User: The target is a DUF3562 domain-containing protein from Intrasporangiaceae.

Target sequence: MPADPADHPRPDVDAGPEPGPVEQERQALTHVYARLAERFPSVDPTVIEAAVRLEHVHLDGPIRDYVPVLVEHAARDRIAAFASRGPEADEPV

Starting nanobody, numbered sequentially along the chain: QVQLQESGGGLVQAGSSLRLACAATGSVSDIARMGWYRQAPGKQRGMVAIIYTFGLTEYADSVKGRFTISRDNAKNTVYLQMNSLKPEDTATYYCHAVELVISGRRISFRSYWGQGTQVTVSS

Modelled complex:
């Protein structure tokens, strides 16, 4: 990385600590969920969450940079297939 | 298995506030959503508020702006802050949780209910 020569001043001195890699991945998945909920507005949000968590749990390799992109694509395909067939899982009350 | 325990109900006058709590124990790592439902005598049980793991919330129209659902993940506890209470809010309030069960590539949901806590709002 090029040097970070501008040690001061920063305009936002109240910025909180940066999240760690696990928290960064979790936050990125929150945006995935939001985009999928917008894409499928008539699908129960619990189904969208289930699709995201199912695809996420199966990505267990050490390279994490593409996890949110891979989860989004796979979950989108799963939700689209679910919406065209109708629900098989029990619905929440 | 998930067990739910509610607390915080009571008798209050209109315009008052109450805070309900629901503590979840057991297999709490797979809870996909928690929420509050209520049932007055002679009425069907109805949704009051839902909170999802990713922070999305939903409210019944009759409580929007007055009630707030929140979650403390460290305590596995969901709260319902009820402000500006009205006699029409009188009901038994039930905590509800939905567990997401993933087995291989199959998804299923299990539903759990608390025993209910009474909220009575007098005029």

All structures and changes in binding here are predictions, not measurements.

In the first round, what does V98→T + S111→N do to the binder?

Reply: The pair is predicted to be neutral. Both positions are in CDR3: V98 only grazes target T46, and T98, S111 and N111 have no lasting contact with the target. The starting design remains the parent.

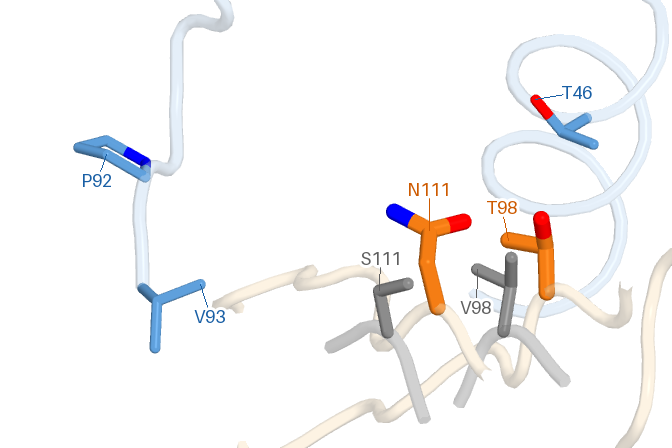
V98→T + S111→N with target T46, P92 and V93; old side chains are gray, new ones orange and target residues blue. In every panel, a dashed line is a polar contact in that particular model; the discussion ignores those that don't recur across predictions.

User: What about F54→K in CDR2?

Reply: It ranks lower. Binder F54 rests against target L29, T30, Y33 and E49, while the lysine variant cannot be placed reliably. A flexible, charged chain is probably a poor substitute for a flat ring on this helical patch.

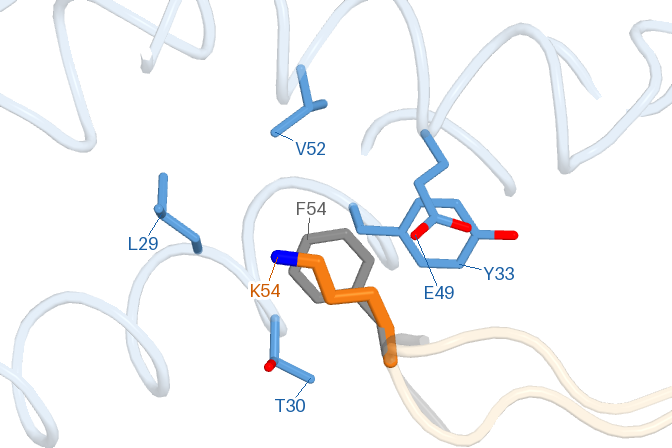
F54→K laid onto the parent's pose, with target L29, T30, Y33, E49 and V52.

User: How does Y52→W + F109→I fare?

Reply: This variant is expected to be a weaker binder. In the parent, Y52 in CDR2 lies against target P45, and F109 in CDR3 covers target T46 and A50. One ring grows and the other disappears, but without a dependable model of the complex, neither can be singled out.

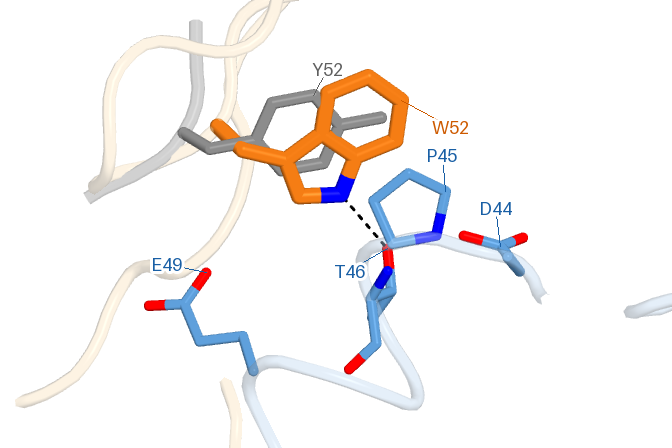
Y52→W with target D44, P45, T46 and E49.

User: And F54→S by itself?

Reply: It is predicted to be deleterious. How the variant would sit is uncertain, but serine is small and polar, and presumably cannot cover the surface around target L29, T30 and Y33 as phenylalanine does.

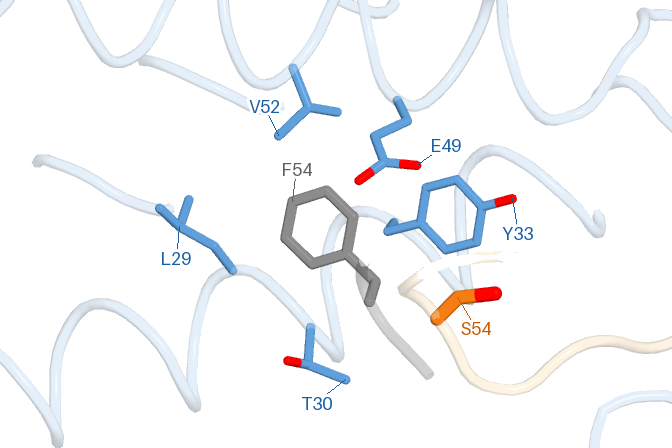
F54→S with target L29, T30, Y33, E49 and V52.

User: What happens with A32→V + Y52→K?

Reply: The design ranks worse. Binder A32, in CDR1, just brushes target T46 and E49, and binder Y52 leans on target P45. No clear binding arrangement emerges for the variant, so the cost could come from valine's bulk, lysine's charge or both.

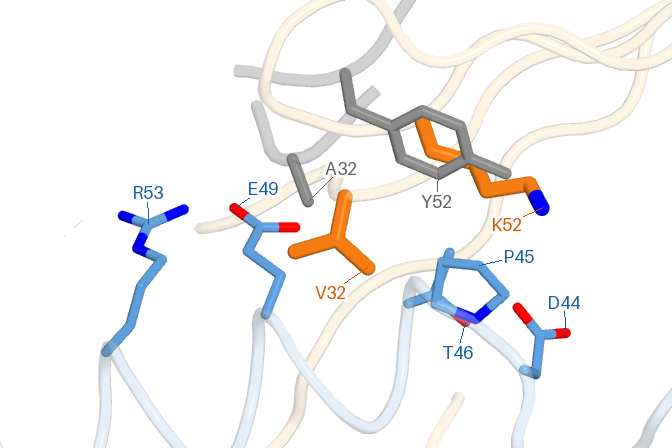
A32→V + Y52→K with target D44, P45, T46, E49 and R53.

User: What does F54→L + H96→M give?

Reply: It ranks below the parent. Binder H96, in CDR3, has no stable target contact, whereas F54 is well engaged around target Y33. Losing the ring is therefore the likelier cause, even though leucine is hydrophobic, but the replacements come together and their contacts are unresolved.

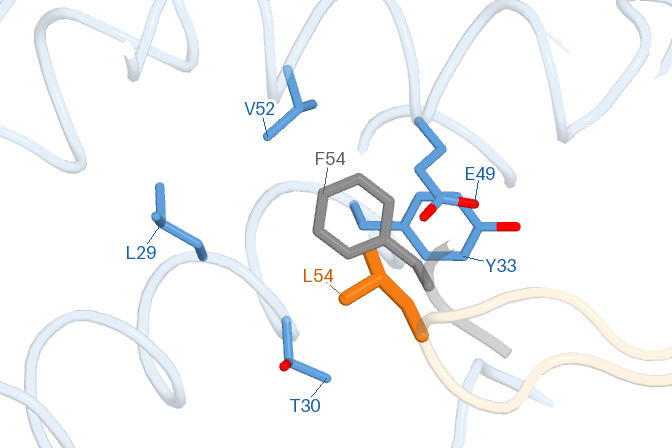
F54→L with target L29, T30, Y33, E49 and V52.

User: How about Y52→L + G104→L?

Reply: Weaker binding is predicted. The pair removes the binder's ring from target P45 and adds a side chain at G104, a CDR3 residue skimming target L54 and H58. Glycine permits turns that leucine disfavors, but the variant's placement is too uncertain to confirm that explanation.

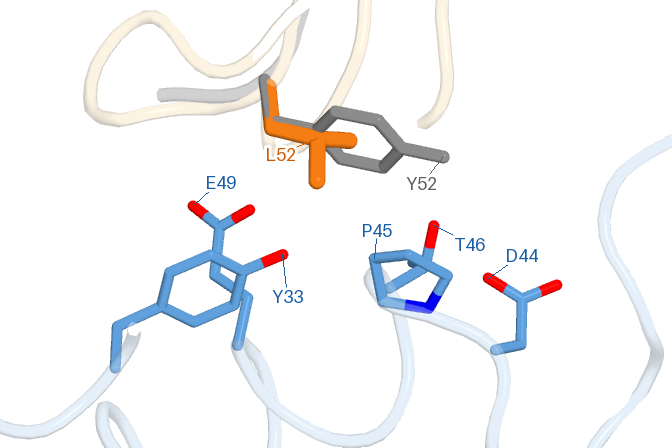
Y52→L laid onto the parent's pose, with target Y33, D44, P45, T46 and E49.

User: What comes of Y52→N + I107→V?

Reply: The modelled interface improves, and this becomes the parent. Where Y52 lay on target P45, N52 hydrogen-bonds to target Y33 and sits against E49. In CDR3, the shorter V107 keeps target A50 but gives up L54. Binder R105 also gains a backbone hydrogen bond with target R78, and binder F109 reaches target V47. Smaller side chains may let the loops settle differently, though neither replacement is tested alone.

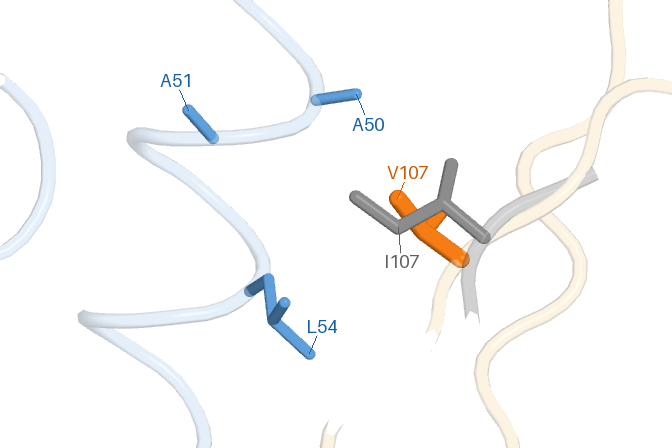
I107→V with target A50, A51 and L54.

User: On that parent, what does F54→W do?

Reply: It ranks far lower. Binder F54 now touches target V52 as well as L29, T30, Y33 and E49, and the tryptophan variant has no convincing fit. Since smaller side chains also lose ground, the site seems to favor phenylalanine's particular size and shape.

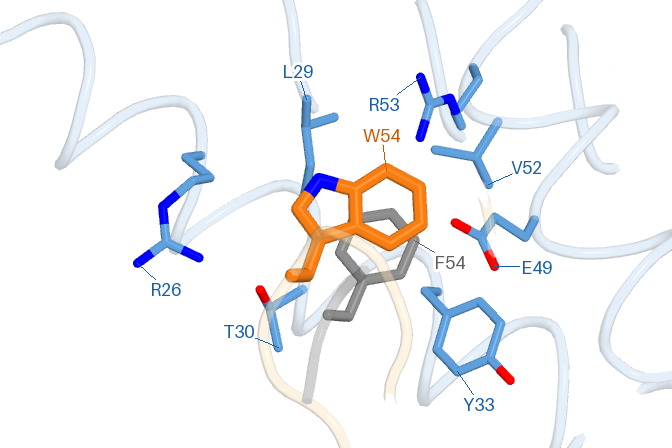
F54→W with target R26, L29, T30, Y33, E49, V52 and R53.

User: And T53→S + F109→M?

Reply: The pair is predicted to be beneficial and is carried forward. In CDR2, S53 keeps threonine's hydrogen bond to target E49, adds a backbone one, and bonds to target R53. Binder M109 retains target T46 but not V47 or A50. Elsewhere, binder F54 gains a backbone hydrogen bond with target R26, and binder L56 and V107 meet target T30 and L54 respectively, while binder N52 loses its bond to target Y33. Serine's polar network is a plausible, but not isolated, source of the gain.

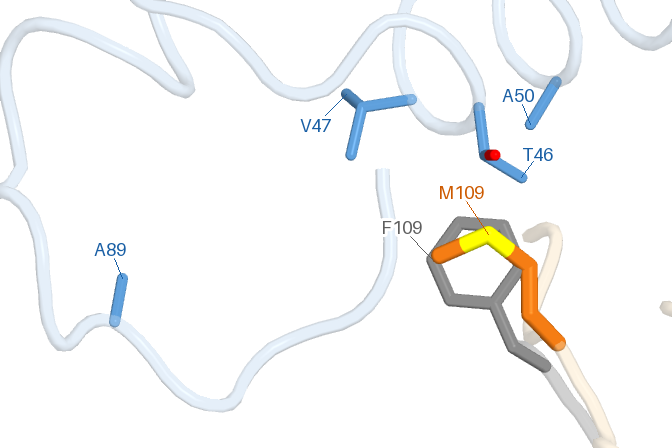
F109→M with target T46, V47, A50 and A89.

User: What is the effect of D30→N in CDR1?

Reply: It ranks higher and joins the parent. Binder D30 forms a salt bridge with target R53, which the neutral N30 hardly reaches. Binder N52 regains its hydrogen bond to target Y33, while the recently gained contacts with target R26 and T30 disappear. These trades do not clearly explain the gain, although an exposed salt bridge can be worth little because water already stabilizes both charges.

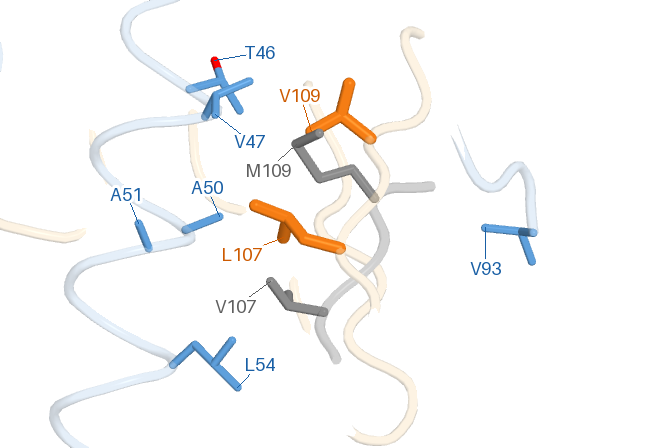
V107→L + M109→V with target T46, V47, A50, A51, L54 and V93.

User: And L56→A + T57→I?

Reply: Before that round, one belongs between T53→S + F109→M and D30→N: V107→L + M109→V, which ranks far lower than its parent and is dropped. Binder V107 nestles against target A50, L54 and V93 and pairs its backbone with V93, while binder M109 rests on target T46. The variant cannot be positioned reliably; leucine may crowd its site, or valine fall short of its own. D30→N is therefore made with V107 and M109 still in place.

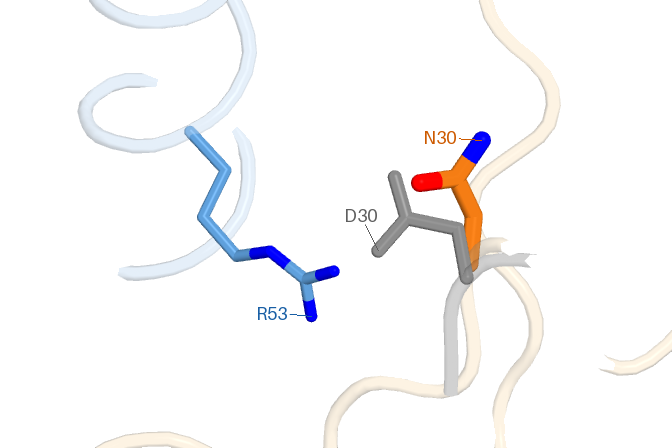
D30→N with target R53.

User: With N30 in the parent, then, how does L56→A + T57→I fare?

Reply: It is expected to be a much stronger binder, and both CDR2 replacements are kept. A56 touches target Y33 just as L56 does, and neither T57 nor I57 holds a target contact. The contacts leave this large gain unexplained. Less crowding or a better-supported loop is possible, but the credit cannot be divided.

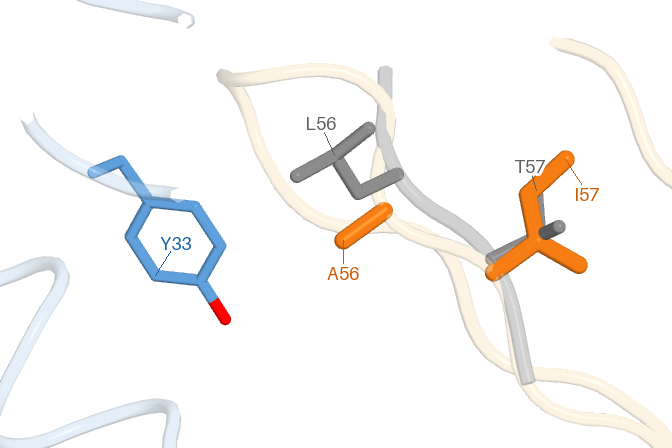
L56→A + T57→I with target Y33.

User: What about S53→D + L100→I?

Reply: The modelled interface deteriorates sharply. Binder D53 makes a salt bridge with target R53 in place of serine's hydrogen bonds to E49 and R53. In CDR3, I100 adds target E49 to leucine's A50 and R53. Despite some gains elsewhere, binder I31 and R105 lose their backbone hydrogen bonds with target R53 and R78. A carboxylate near target E49 may be unfavorable, though isoleucine's branching could also matter.

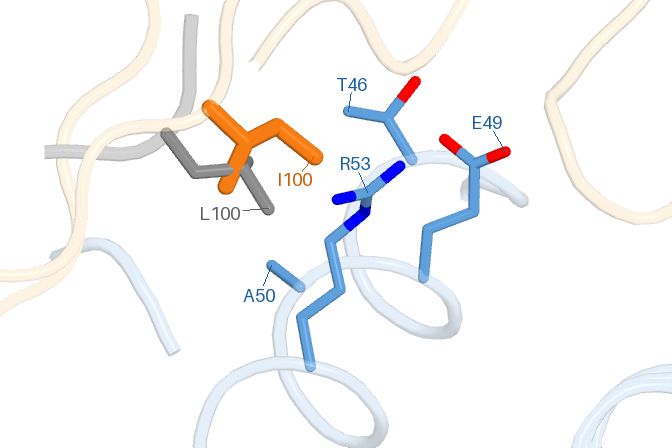
L100→I with target T46, E49, A50 and R53.

User: And S53→L + L100→F at the same positions?

Reply: This ranks far worse than the parent. Binder L53 keeps the backbone bond to target E49, but its side chain can only press against E49 and R53. Binder F100 spreads onto target T46 and E49, while binder I31 and F54 lose their hold on target R53. Both rounds remove serine's hydroxyl, suggesting that it matters, but both also alter L100.

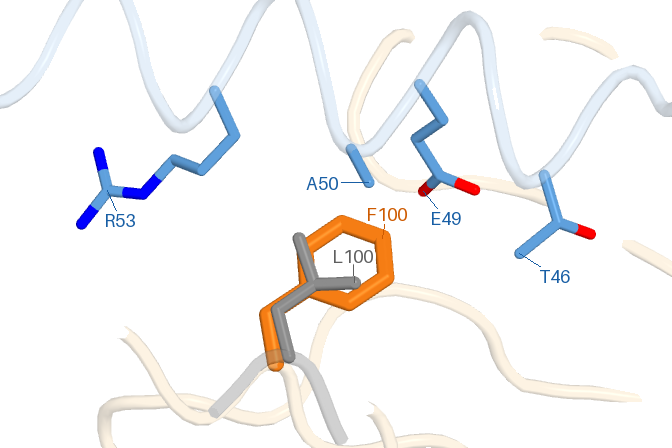
L100→F with target T46, E49, A50 and R53.

User: How does F54→I + R105→N turn out?

Reply: It is predicted to be strongly deleterious. Binder F54 fills the patch from target L29 to R53. In CDR3, R105 forms a salt bridge with target E55, lies against H58 and makes a backbone hydrogen bond with R78. The variant yields no trustworthy contacts, but earlier rounds make the lost ring a likely contributor.

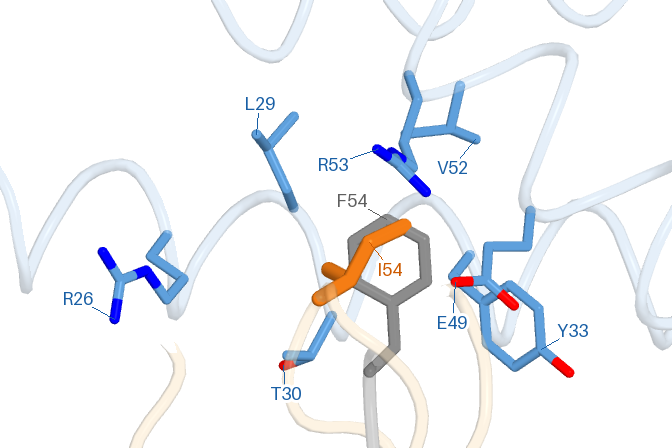
F54→I with target R26, L29, T30, Y33, E49, V52 and R53.

User: What does R105→M do alone?

Reply: It ranks about level, so the parent keeps R105. Methionine loses the salt bridge to target E55 yet preserves the contact with H58 and the backbone bond with R78. The charge appears dispensable when a long side chain maintains the rest.

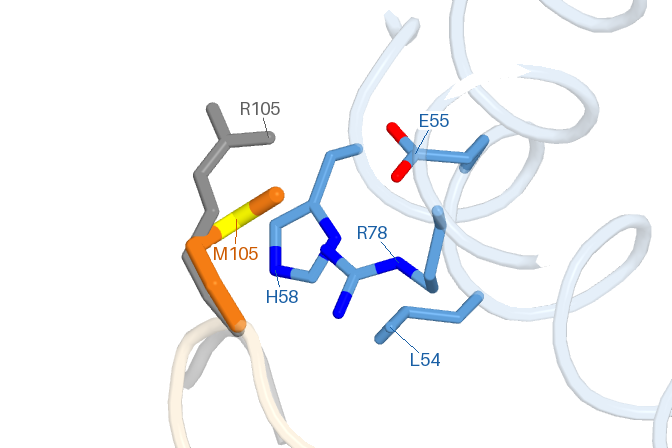
R105→M with target L54, E55, H58 and R78.

User: What about G104→E + V107→W?

Reply: Much weaker binding is expected. Binder E104 lacks glycine's backbone hydrogen bond to target H58. Binder W107 lies on target V47 and A50, abandoning L54 and the backbone pairing with V93. Binder R105 also loses target E55 and R78, and binder M109 loses target V47. Either larger residue could be displacing this stretch of CDR3.

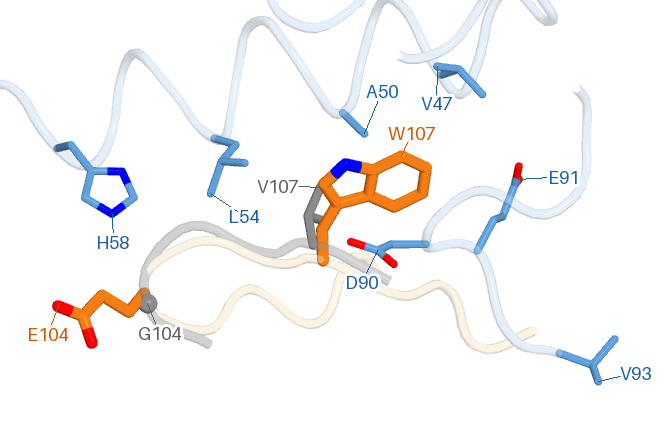
G104→E + V107→W with target V47, A50, L54, H58, D90, E91 and V93.

User: And S29→Q in CDR1?

Reply: It is predicted to be neutral, leaving the parent unchanged. Binder S29 has a backbone hydrogen bond with target R53, whereas Q29 makes only glancing contact, so that bond seems to contribute little.

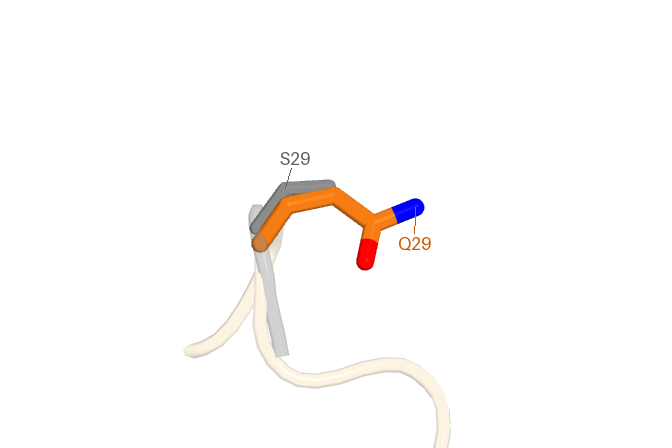
Close-up of the binder replacement S29→Q.

User: Which design ranks best overall?

Reply: The current parent, which ranks far higher than the start and carries D30→N + Y52→N + T53→S + L56→A + T57→I + I107→V + F109→M.

Its sequence: QVQLQESGGGLVQAGSSLRLACAATGSVSNIARMGWYRQAPGKQRGMVAIINSFGAIEYADSVKGRFTISRDNAKNTVYLQMNSLKPEDTATYYCHAVELVISGRRVSMRSYWGQGTQVTVSS

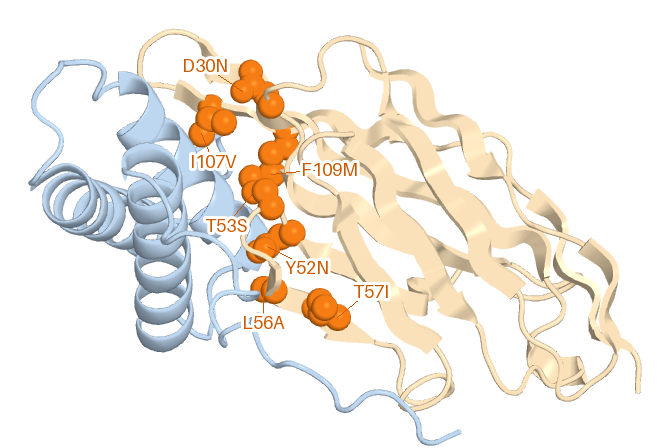
The whole final complex, with the target pale blue, the binder pale orange and side chains that differ from the start as orange spheres.

User: What does this target want from a binder?

Reply: The predictions favor phenylalanine at binder position 54, against target L29, T30, Y33, E49, V52 and R53. Around it they favor compact residues: N52 hydrogen-bonding to target Y33, S53 bonding to target E49 and R53, and A56 accompanied by I57. Each of these arrived in a pair, so individual contributions are uncertain.

In CDR3, they favor moderately sized hydrophobic side chains along the target helix: L100 on target A50 and R53, I102 on target L54, V107 on target A50, L54 and the tail's V93, and M109 on target T46 and V47. Backbone hydrogen bonds from binder G104, R105 and V107 appear to secure the loop. Salt bridges seem less important, since asparagine outranks aspartate at binder position 30 and methionine roughly matches arginine at 105.

The predictions argue against replacing binder F54 and, on the evidence of paired replacements, against charge or bulk at 53, altering L100, giving up G104 or enlarging V107.